The target was a DUF6508 domain-containing protein.

Target sequence: MTQMNSSSPLPLKQRLHVIAAFLPLFEHPGFTFGDWDEPEYVEPGVTTMPDFQFSGVAYAFIKTAYDHGWVCTDFNWPDWAHSPEAEGLRDDPEKMANATQEQLSRLLTVVIRQERFCEGALESAFESGLLTAICRRAVQLESVTDDGDV

Starting minibinder sequence: SNFKFTPKQREFLKKALEDYSEEEYEELVEGLENGDIEALNELFDVFVEKRESISLEDAIDVLKTLFKHFGFEDVLDLLIEFLEEENN

Co-folded model of the target and the binder:
Amino acid sequence: MTQMNSSSPLPLKQRLHVIAAFLPLFEHPGFTFGDWDEPEYVEPGVTTMPDFQFSGVAYAFIKTAYDHGWVCTDFNWPDWAHSPEAEGLRDDPEKMANATQEQLSRLLTVVIRQERFCEGALESAFESGLLTAICRRAVQLESVTDDGDV
Amino acid sequence: SNFKFTPKQREFLKKALEDYSEEEYEELVEGLENGDIEALNELFDVFVEKRESISLEDAIDVLKTLFKHFGFEDVLDLLIEFLEEENN
């Protein structure tokens, strides 16, 4: 029976692949998601606020996440971000090692959406190793995912 | 390490980086040839910024060469798609 699938029908392996593909880049020494602008010294006791400037590669990663169904709109991401589940995925390597694609997608959603309210959230997730861990888990999941899975 | 751009690639890079001083240009190209990831990020930023004024075919050719050298072939297609979609 060939009914239209109303959910996003992107193959699971492809969705995992596009995140996994960033792992070698994120693990390369010296890679960063961008830079903070240097504060300007204007007068004694006065400096400008630093701004974070994403690199083109960081923008490409964010767009890739959006384009391949990694940014979810169907959960309360602020509440979930503070849940024991989310904390465990961030803090417990065993929980990350067993994370599902849905859990990785929620983690990524939190960081990407949080950036709109807290400048630097995505860079902090990179510097903490969270983004790299997400990519590393995506590599593992991809290796055991069949081409036809959705 | 032992990677060098072809003369055609260098000609393209000179045009794409025409706003750089000679010192800035030489430093960036040397960084790319030495496998410096910060140089790669910087070059990609230039391609994104100037994508409507440079040869996209030549930019993609340079990226393919660099990403094979760095071993980033899997992510390359995603970066090319990003450049091409921003042109549409």

All structures and binding effects described here were predicted by computer, not measured.

The first trial was Val75Ala, in helix 5 of the binder, where valine rested against the target's Ala21 and Phe22. The variant ranked lower than the starting design, which remained the reference, the best design so far. Alanine only grazed target Ala21 and Leu25, probably leaving this nonpolar patch underfilled.

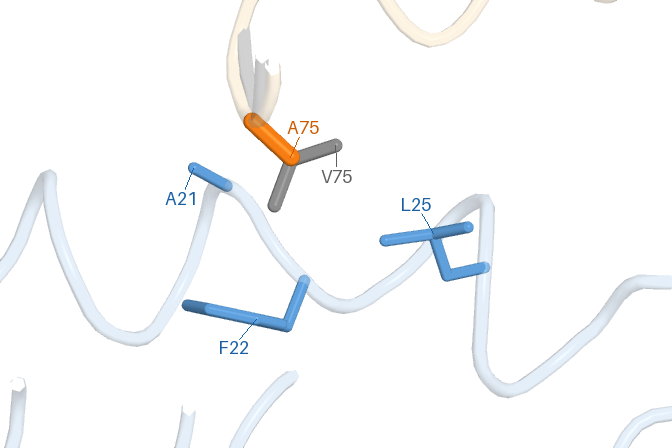
Val75Ala beside target Ala21, Phe22 and Leu25, with the old side chain in gray, the new one in orange and target residues in blue. Throughout, dashed lines are the polar contacts of just the one model drawn; some don't hold up in repeat predictions, and the text doesn't count them.

The second trial paired Glu38Asp in helix 3 with Leu79His in helix 5. The original residues lightly touched target Gly30 and Ala60, respectively. Predicted affinity was far lower, and the binder could not be placed reliably. A polar histidine may have suited the nonpolar surroundings poorly, though the two effects could not be separated.

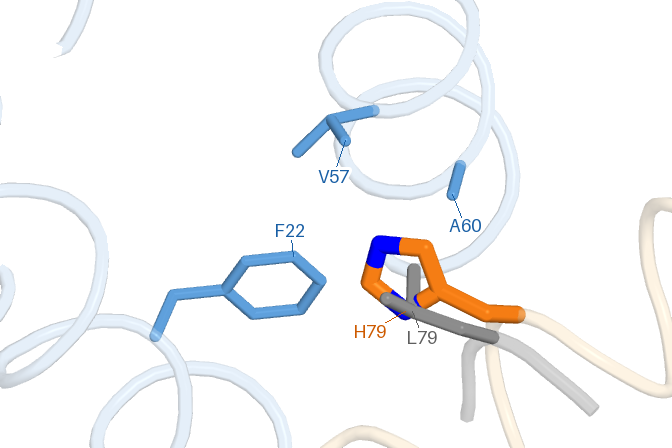
Leu79His with target Phe22, Val57 and Ala60.

Next came Phe82Ile and Glu85Gln. The binder's Phe82, in helix 5, lay against target Tyr59, Ala60 and Lys63, while Glu85, in the following loop, formed a salt bridge with that lysine. The calculation strongly disfavored the pair. Isoleucine missed Tyr59, and neutral glutamine touched Lys63 without the salt bridge. Binder Ile37 and Asn41 also lost target Phe31. New contacts, including a salt bridge from binder Glu81 to Lys63, apparently could not compensate.

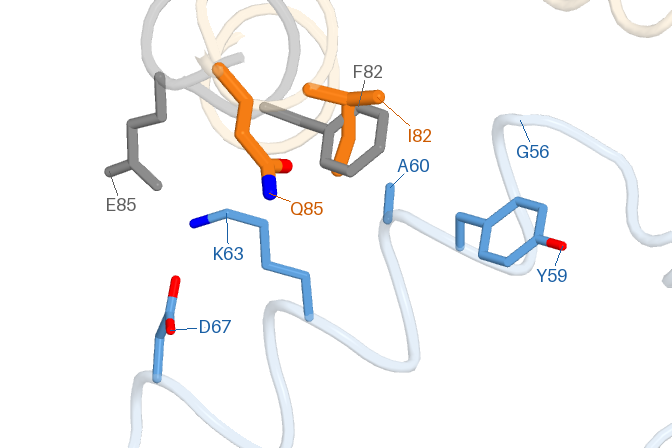
Phe82Ile and Glu85Gln near target Tyr59, Ala60, Lys63 and Asp67.

Asp45Glu lengthened a helix 3 side chain that hydrogen-bonded to the backbone of target Gly56. It ranked far lower. Glutamate leaned on target Ser55 without making that bond, and binder Ile37 and Asn41 again parted from target Phe31. Since the charge was unchanged, aspartate's shorter reach was probably what mattered.

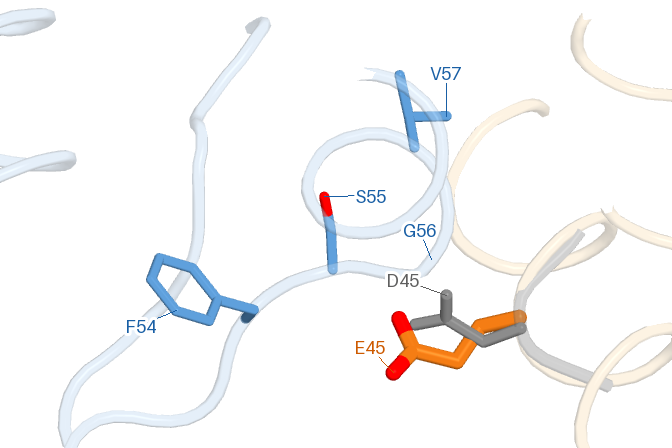
Asp45Glu alongside target Ser55, Gly56 and Val57.

The fifth trial combined Ile37Arg, Asn41Asp, Asp45Phe and Asp74Gly. On the target, Leu25, His28, Gly30 and Phe31 had cradled the isoleucine, Phe31 had met the asparagine, and Gly56 and Ala21 had each contacted one aspartate. This combination was heavily disfavored, and no dependable binding arrangement emerged. Adding charge at a nonpolar contact and removing a hydrogen bond to the backbone were both plausible causes.

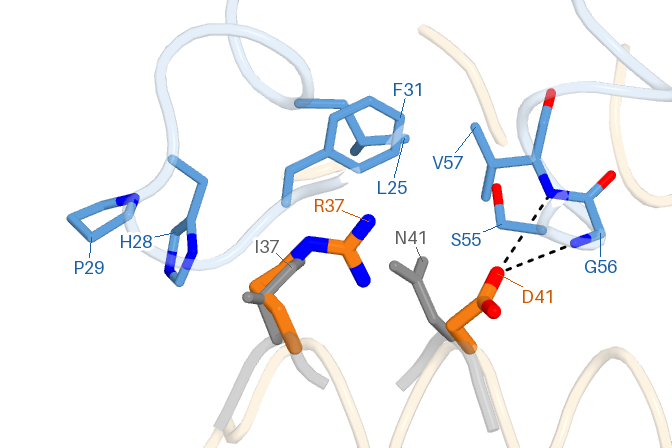
Ile37Arg and Asn41Asp with target Leu25, His28, Phe31 and Ser55.

Glu38Lys reversed the charge of a binder residue that just brushed target Gly30. The ranking was essentially unchanged, and the mutation was not kept. Lysine made fuller contact with Gly30, but this position seemed to care little about charge.

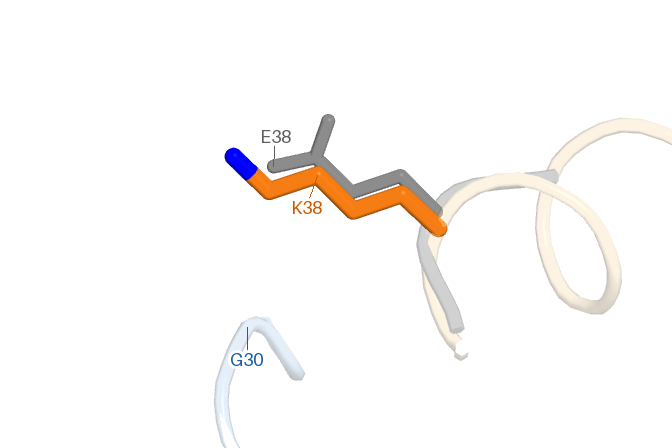
Glu38Lys next to target Gly30.

The seventh trial introduced Ile37Ser, Phe44Val, Gly71Ile and Phe82Met. Binder Ile37 had covered the patch around target Phe31, Phe44 had rested on target Gly56 and Val57, and Phe82 on the patch around target Tyr59. The binder's loop residue Gly71 had no consistent partner. Predicted affinity fell steeply, and the binder's placement became uncertain. Changing several hydrophobic contacts at once likely removed too much packing.

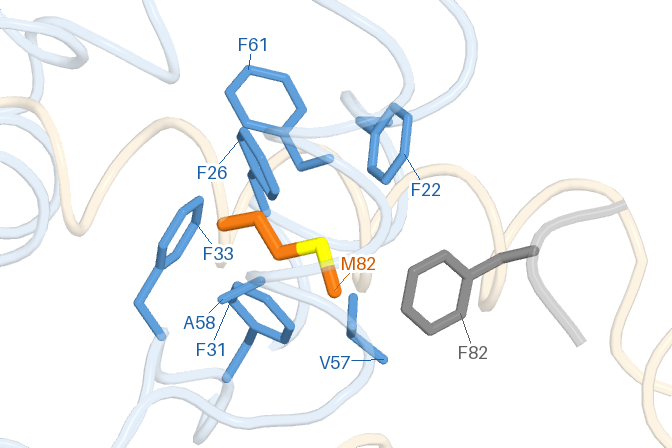
Phe82Met, with the variant laid onto the reference's pose and target residues including Phe22, Val57 and Phe61.

Phe82Lys alone replaced the binder ring that met target Tyr59, Ala60 and Lys63. It ranked far below the reference and gave no trustworthy model of the complex. The flexible lysine presumably sacrificed aromatic packing while bringing positive charge near the target's own lysine.

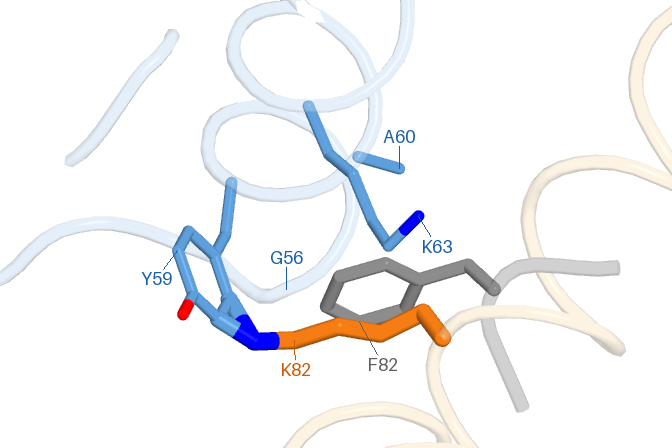
Phe82Lys with target Gly56, Tyr59, Ala60 and Lys63.

In helix 4, Phe70Trp enlarged a residue that only skimmed target His28. The calculation disfavored it. Tryptophan found no lasting contact with the target, although binder Val75 picked up target Leu25. These small contact changes did not clearly explain the result.

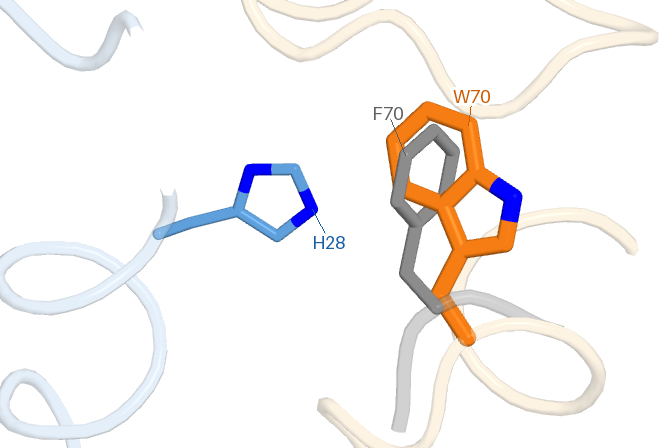
Phe70Trp near target His28.

Asn41Gln extended the helix 3 amide that sat against target Phe31. Predicted affinity was higher, and this variant became the reference. Glutamine kept the Phe31 contact and added a hydrogen bond to the backbone of target Thr32, while binder Val75 gained target Leu25. The extra methylene probably brought the amide within reach of the target loop's backbone.

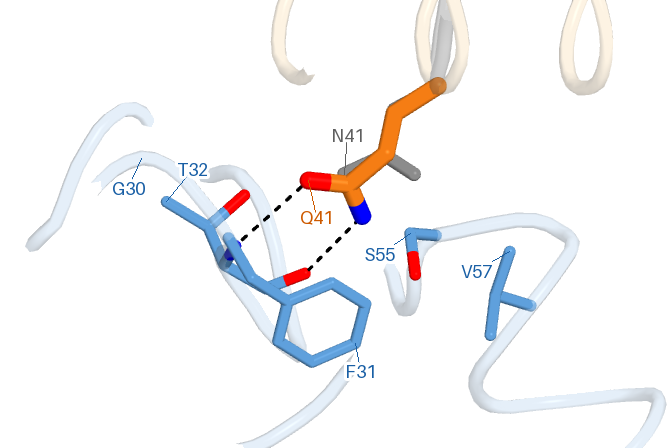
Asn41Gln beside target Phe31, Thr32 and Ser55.

Gln41Glu then turned that amide, with its contacts to target Phe31 and Thr32, into an acid of similar shape. It ranked lower, so glutamine stayed. Both contacts survived and therefore did not explain the drop. One possibility was the cost of partly shielding a charged group from water.

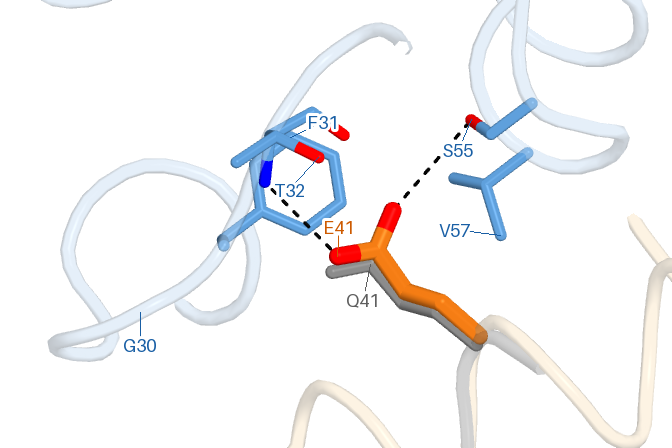
Gln41Glu beside target Phe31, Thr32 and Ser55.

The twelfth trial changed two helix 5 rings through Phe72Ile and Phe82Glu. The first ring had contacted target Pro24, Leu25 and His28, and the second target Tyr59, Ala60 and Lys63. The pair was strongly disfavored. Isoleucine lost His28, glutamate made only glancing contacts, and packing shifted elsewhere. Reduced aromatic surface was a likely cause, with each mutation's share unknown.

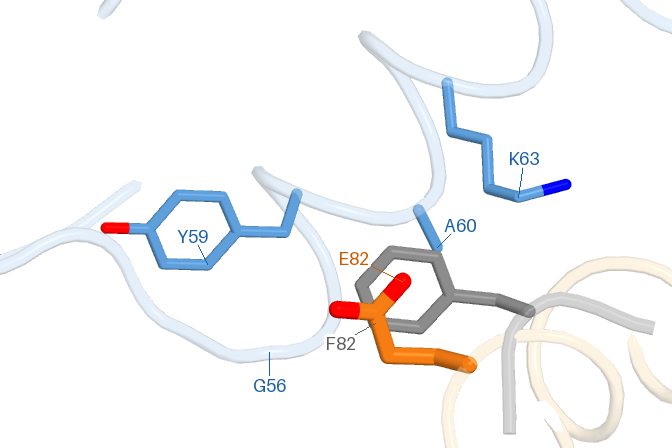
Phe82Glu with target Gly56, Tyr59, Ala60 and Lys63.

Phe82Thr put a small polar residue in place of the ring on that same Tyr59, Ala60 and Lys63 patch of the target. Predicted affinity dropped sharply. Threonine scarcely reached Ala60 and Lys63 and missed Tyr59. Because even this uncharged replacement was costly, the large ring itself appeared important.

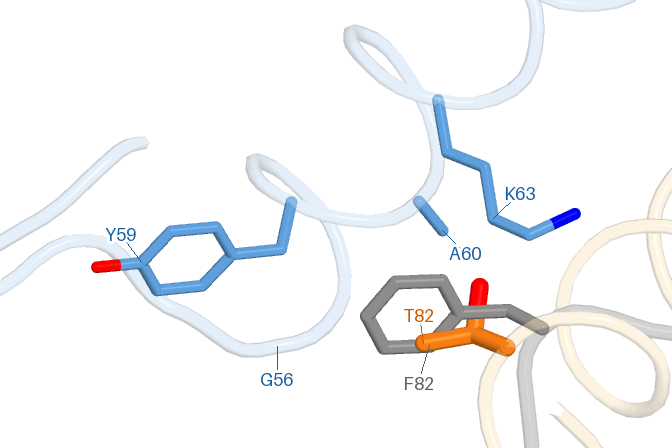
Phe82Thr with target Gly56, Tyr59, Ala60 and Lys63.

The next trial joined Val75Ala with Leu79Met. In the reference, the valine touched target Ala21, Phe22 and Leu25, while the leucine only brushed target Phe22 and Ala60. The calculation favored the pair, and both mutations entered the reference. Alanine retained just Ala21, but methionine settled against target Phe22, Val57 and Ala60, and binder Gln41 gained a hydrogen bond to target Ser55. Val75Ala alone had ranked lower in the starting design, so methionine's longer reach likely drove the gain, perhaps helped by a smaller neighbor. Leu79Met was not tried alone, however.

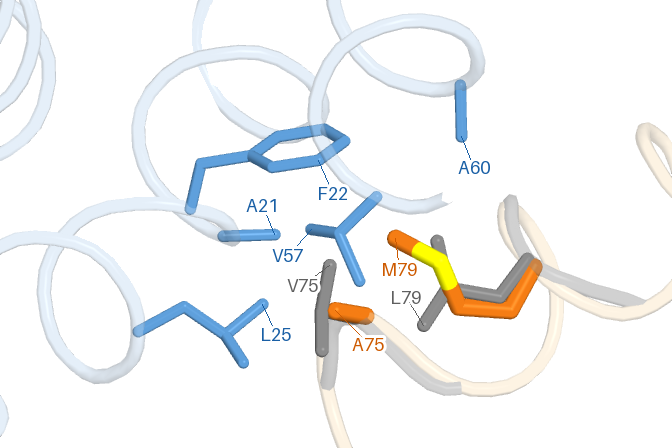
Val75Ala and Leu79Met among target Ala21, Phe22, Leu25, Val57 and Ala60.

Glu27Lys, Glu38Lys, Phe70Met and Glu85Asp followed together. In this reference, binder Glu27 in helix 2 and Phe70 had no persistent target contacts, Glu38 grazed target Gly30, and Glu85 paired with target Lys63. The variant ranked higher, and all four were carried forward. Lys27 still had no steady partner, Lys38 hydrogen-bonded to target Thr32, and Met70 lightly touched target His28. Asp85 kept the salt bridge to Lys63, which now also met binder Asn88. The shorter acid may have drawn the binder's tail closer, but no single mutation could be credited.

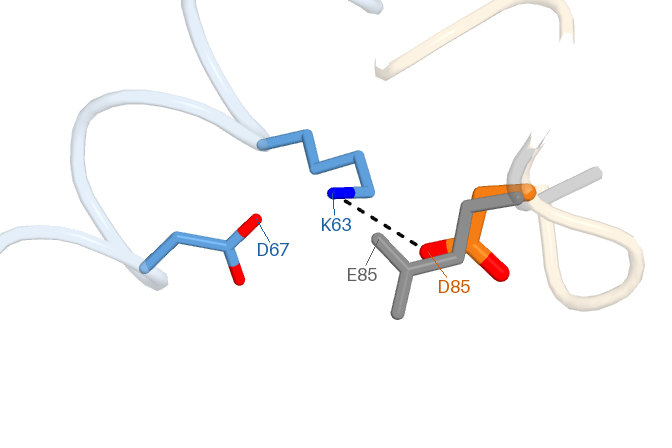
Glu85Asp near target Lys63 and Asp67.

Lys38Ala removed the binder side chain that bonded to target Thr32. Predicted affinity stayed about level, and the reference kept its lysine. Alanine had no regular contact with the target, suggesting that the hydrogen bond contributed little, as is common when water competes for exposed polar groups.

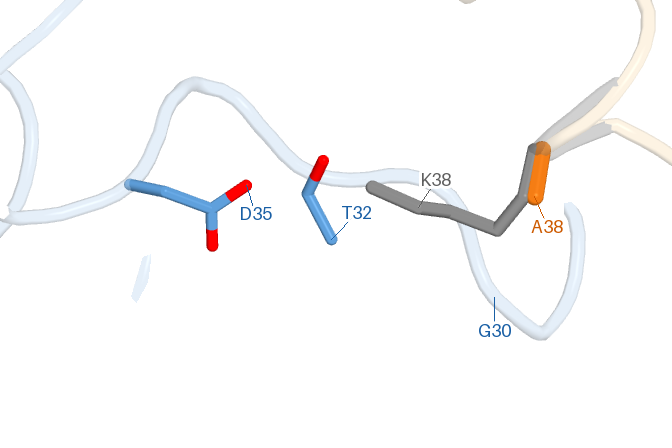
Lys38Ala with target Gly30, Thr32 and Asp35.

Ile37Glu placed an acid where the helix 3 isoleucine nestled against target His28, Gly30 and Phe31. It ranked far lower and was dropped. Glutamate touched target Leu25, His28 and Phe31, but binder Gln41 lost its bond to target Ser55. A carboxylate was probably a poor match for this largely nonpolar patch, even though it could reach it.

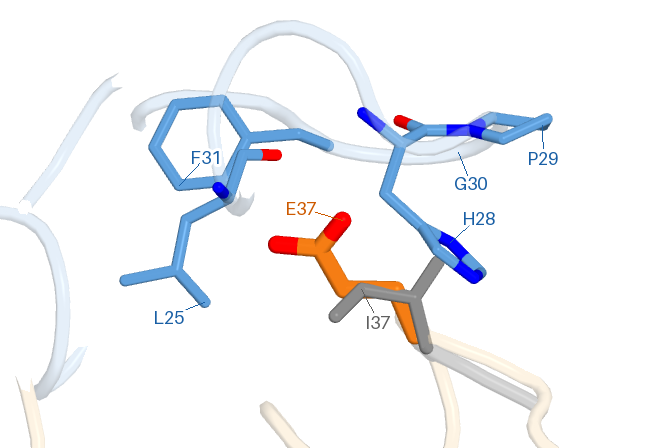
Ile37Glu among target Leu25, His28, Gly30 and Phe31.

The best design overall came from the fifteenth trial and carried Glu27Lys, Glu38Lys, Asn41Gln, Phe70Met, Val75Ala, Leu79Met and Glu85Asp. It ranked far higher than the start, and its interface was predicted with confidence.

Final sequence: SNFKFTPKQREFLKKALEDYSEEEYEKLVEGLENGDIKALQELFDVFVEKRESISLEDAIDVLKTLFKHMGFEDALDLMIEFLEDENN

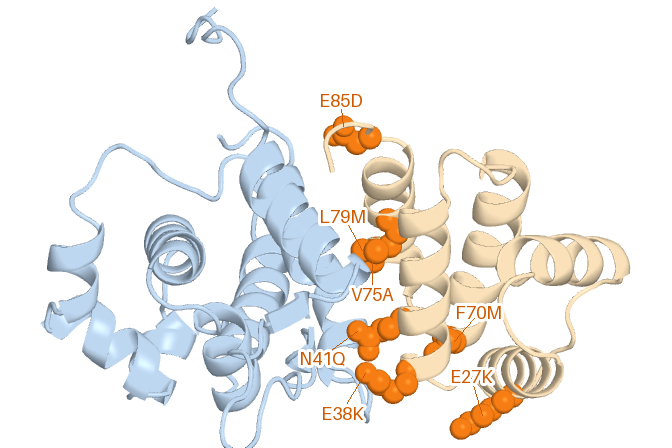
The whole final complex, with the target in pale blue, the binder in pale orange and side chains that differ from the start as orange spheres.

Taken together, the predictions favored hydrophobic coverage of the target's helices by binder helix 5. The clearest preference was for phenylalanine at position 82, against target Tyr59, Ala60 and Lys63. Methionine at 79, paired with alanine at 75, was favored over the patch formed by target Phe22, Val57 and Ala60. Binder Phe72 and Leu78 extended this surface and an acid at 85 paired with target Lys63, although none of these was tested alone.

On helix 3, the calculations preferred a nonpolar isoleucine at 37, a neutral glutamine at 41 long enough to reach the backbone of target Thr32, and a short aspartate at 45 for the backbone of target Gly56, with binder Phe44 resting on target Gly56 and Val57. Position 38 was tolerant. The predictions argued against acids at 37 or 41, a longer acid at 45, tryptophan at 70, shrinking position 75 on its own, and small or charged replacements for the ring at 82.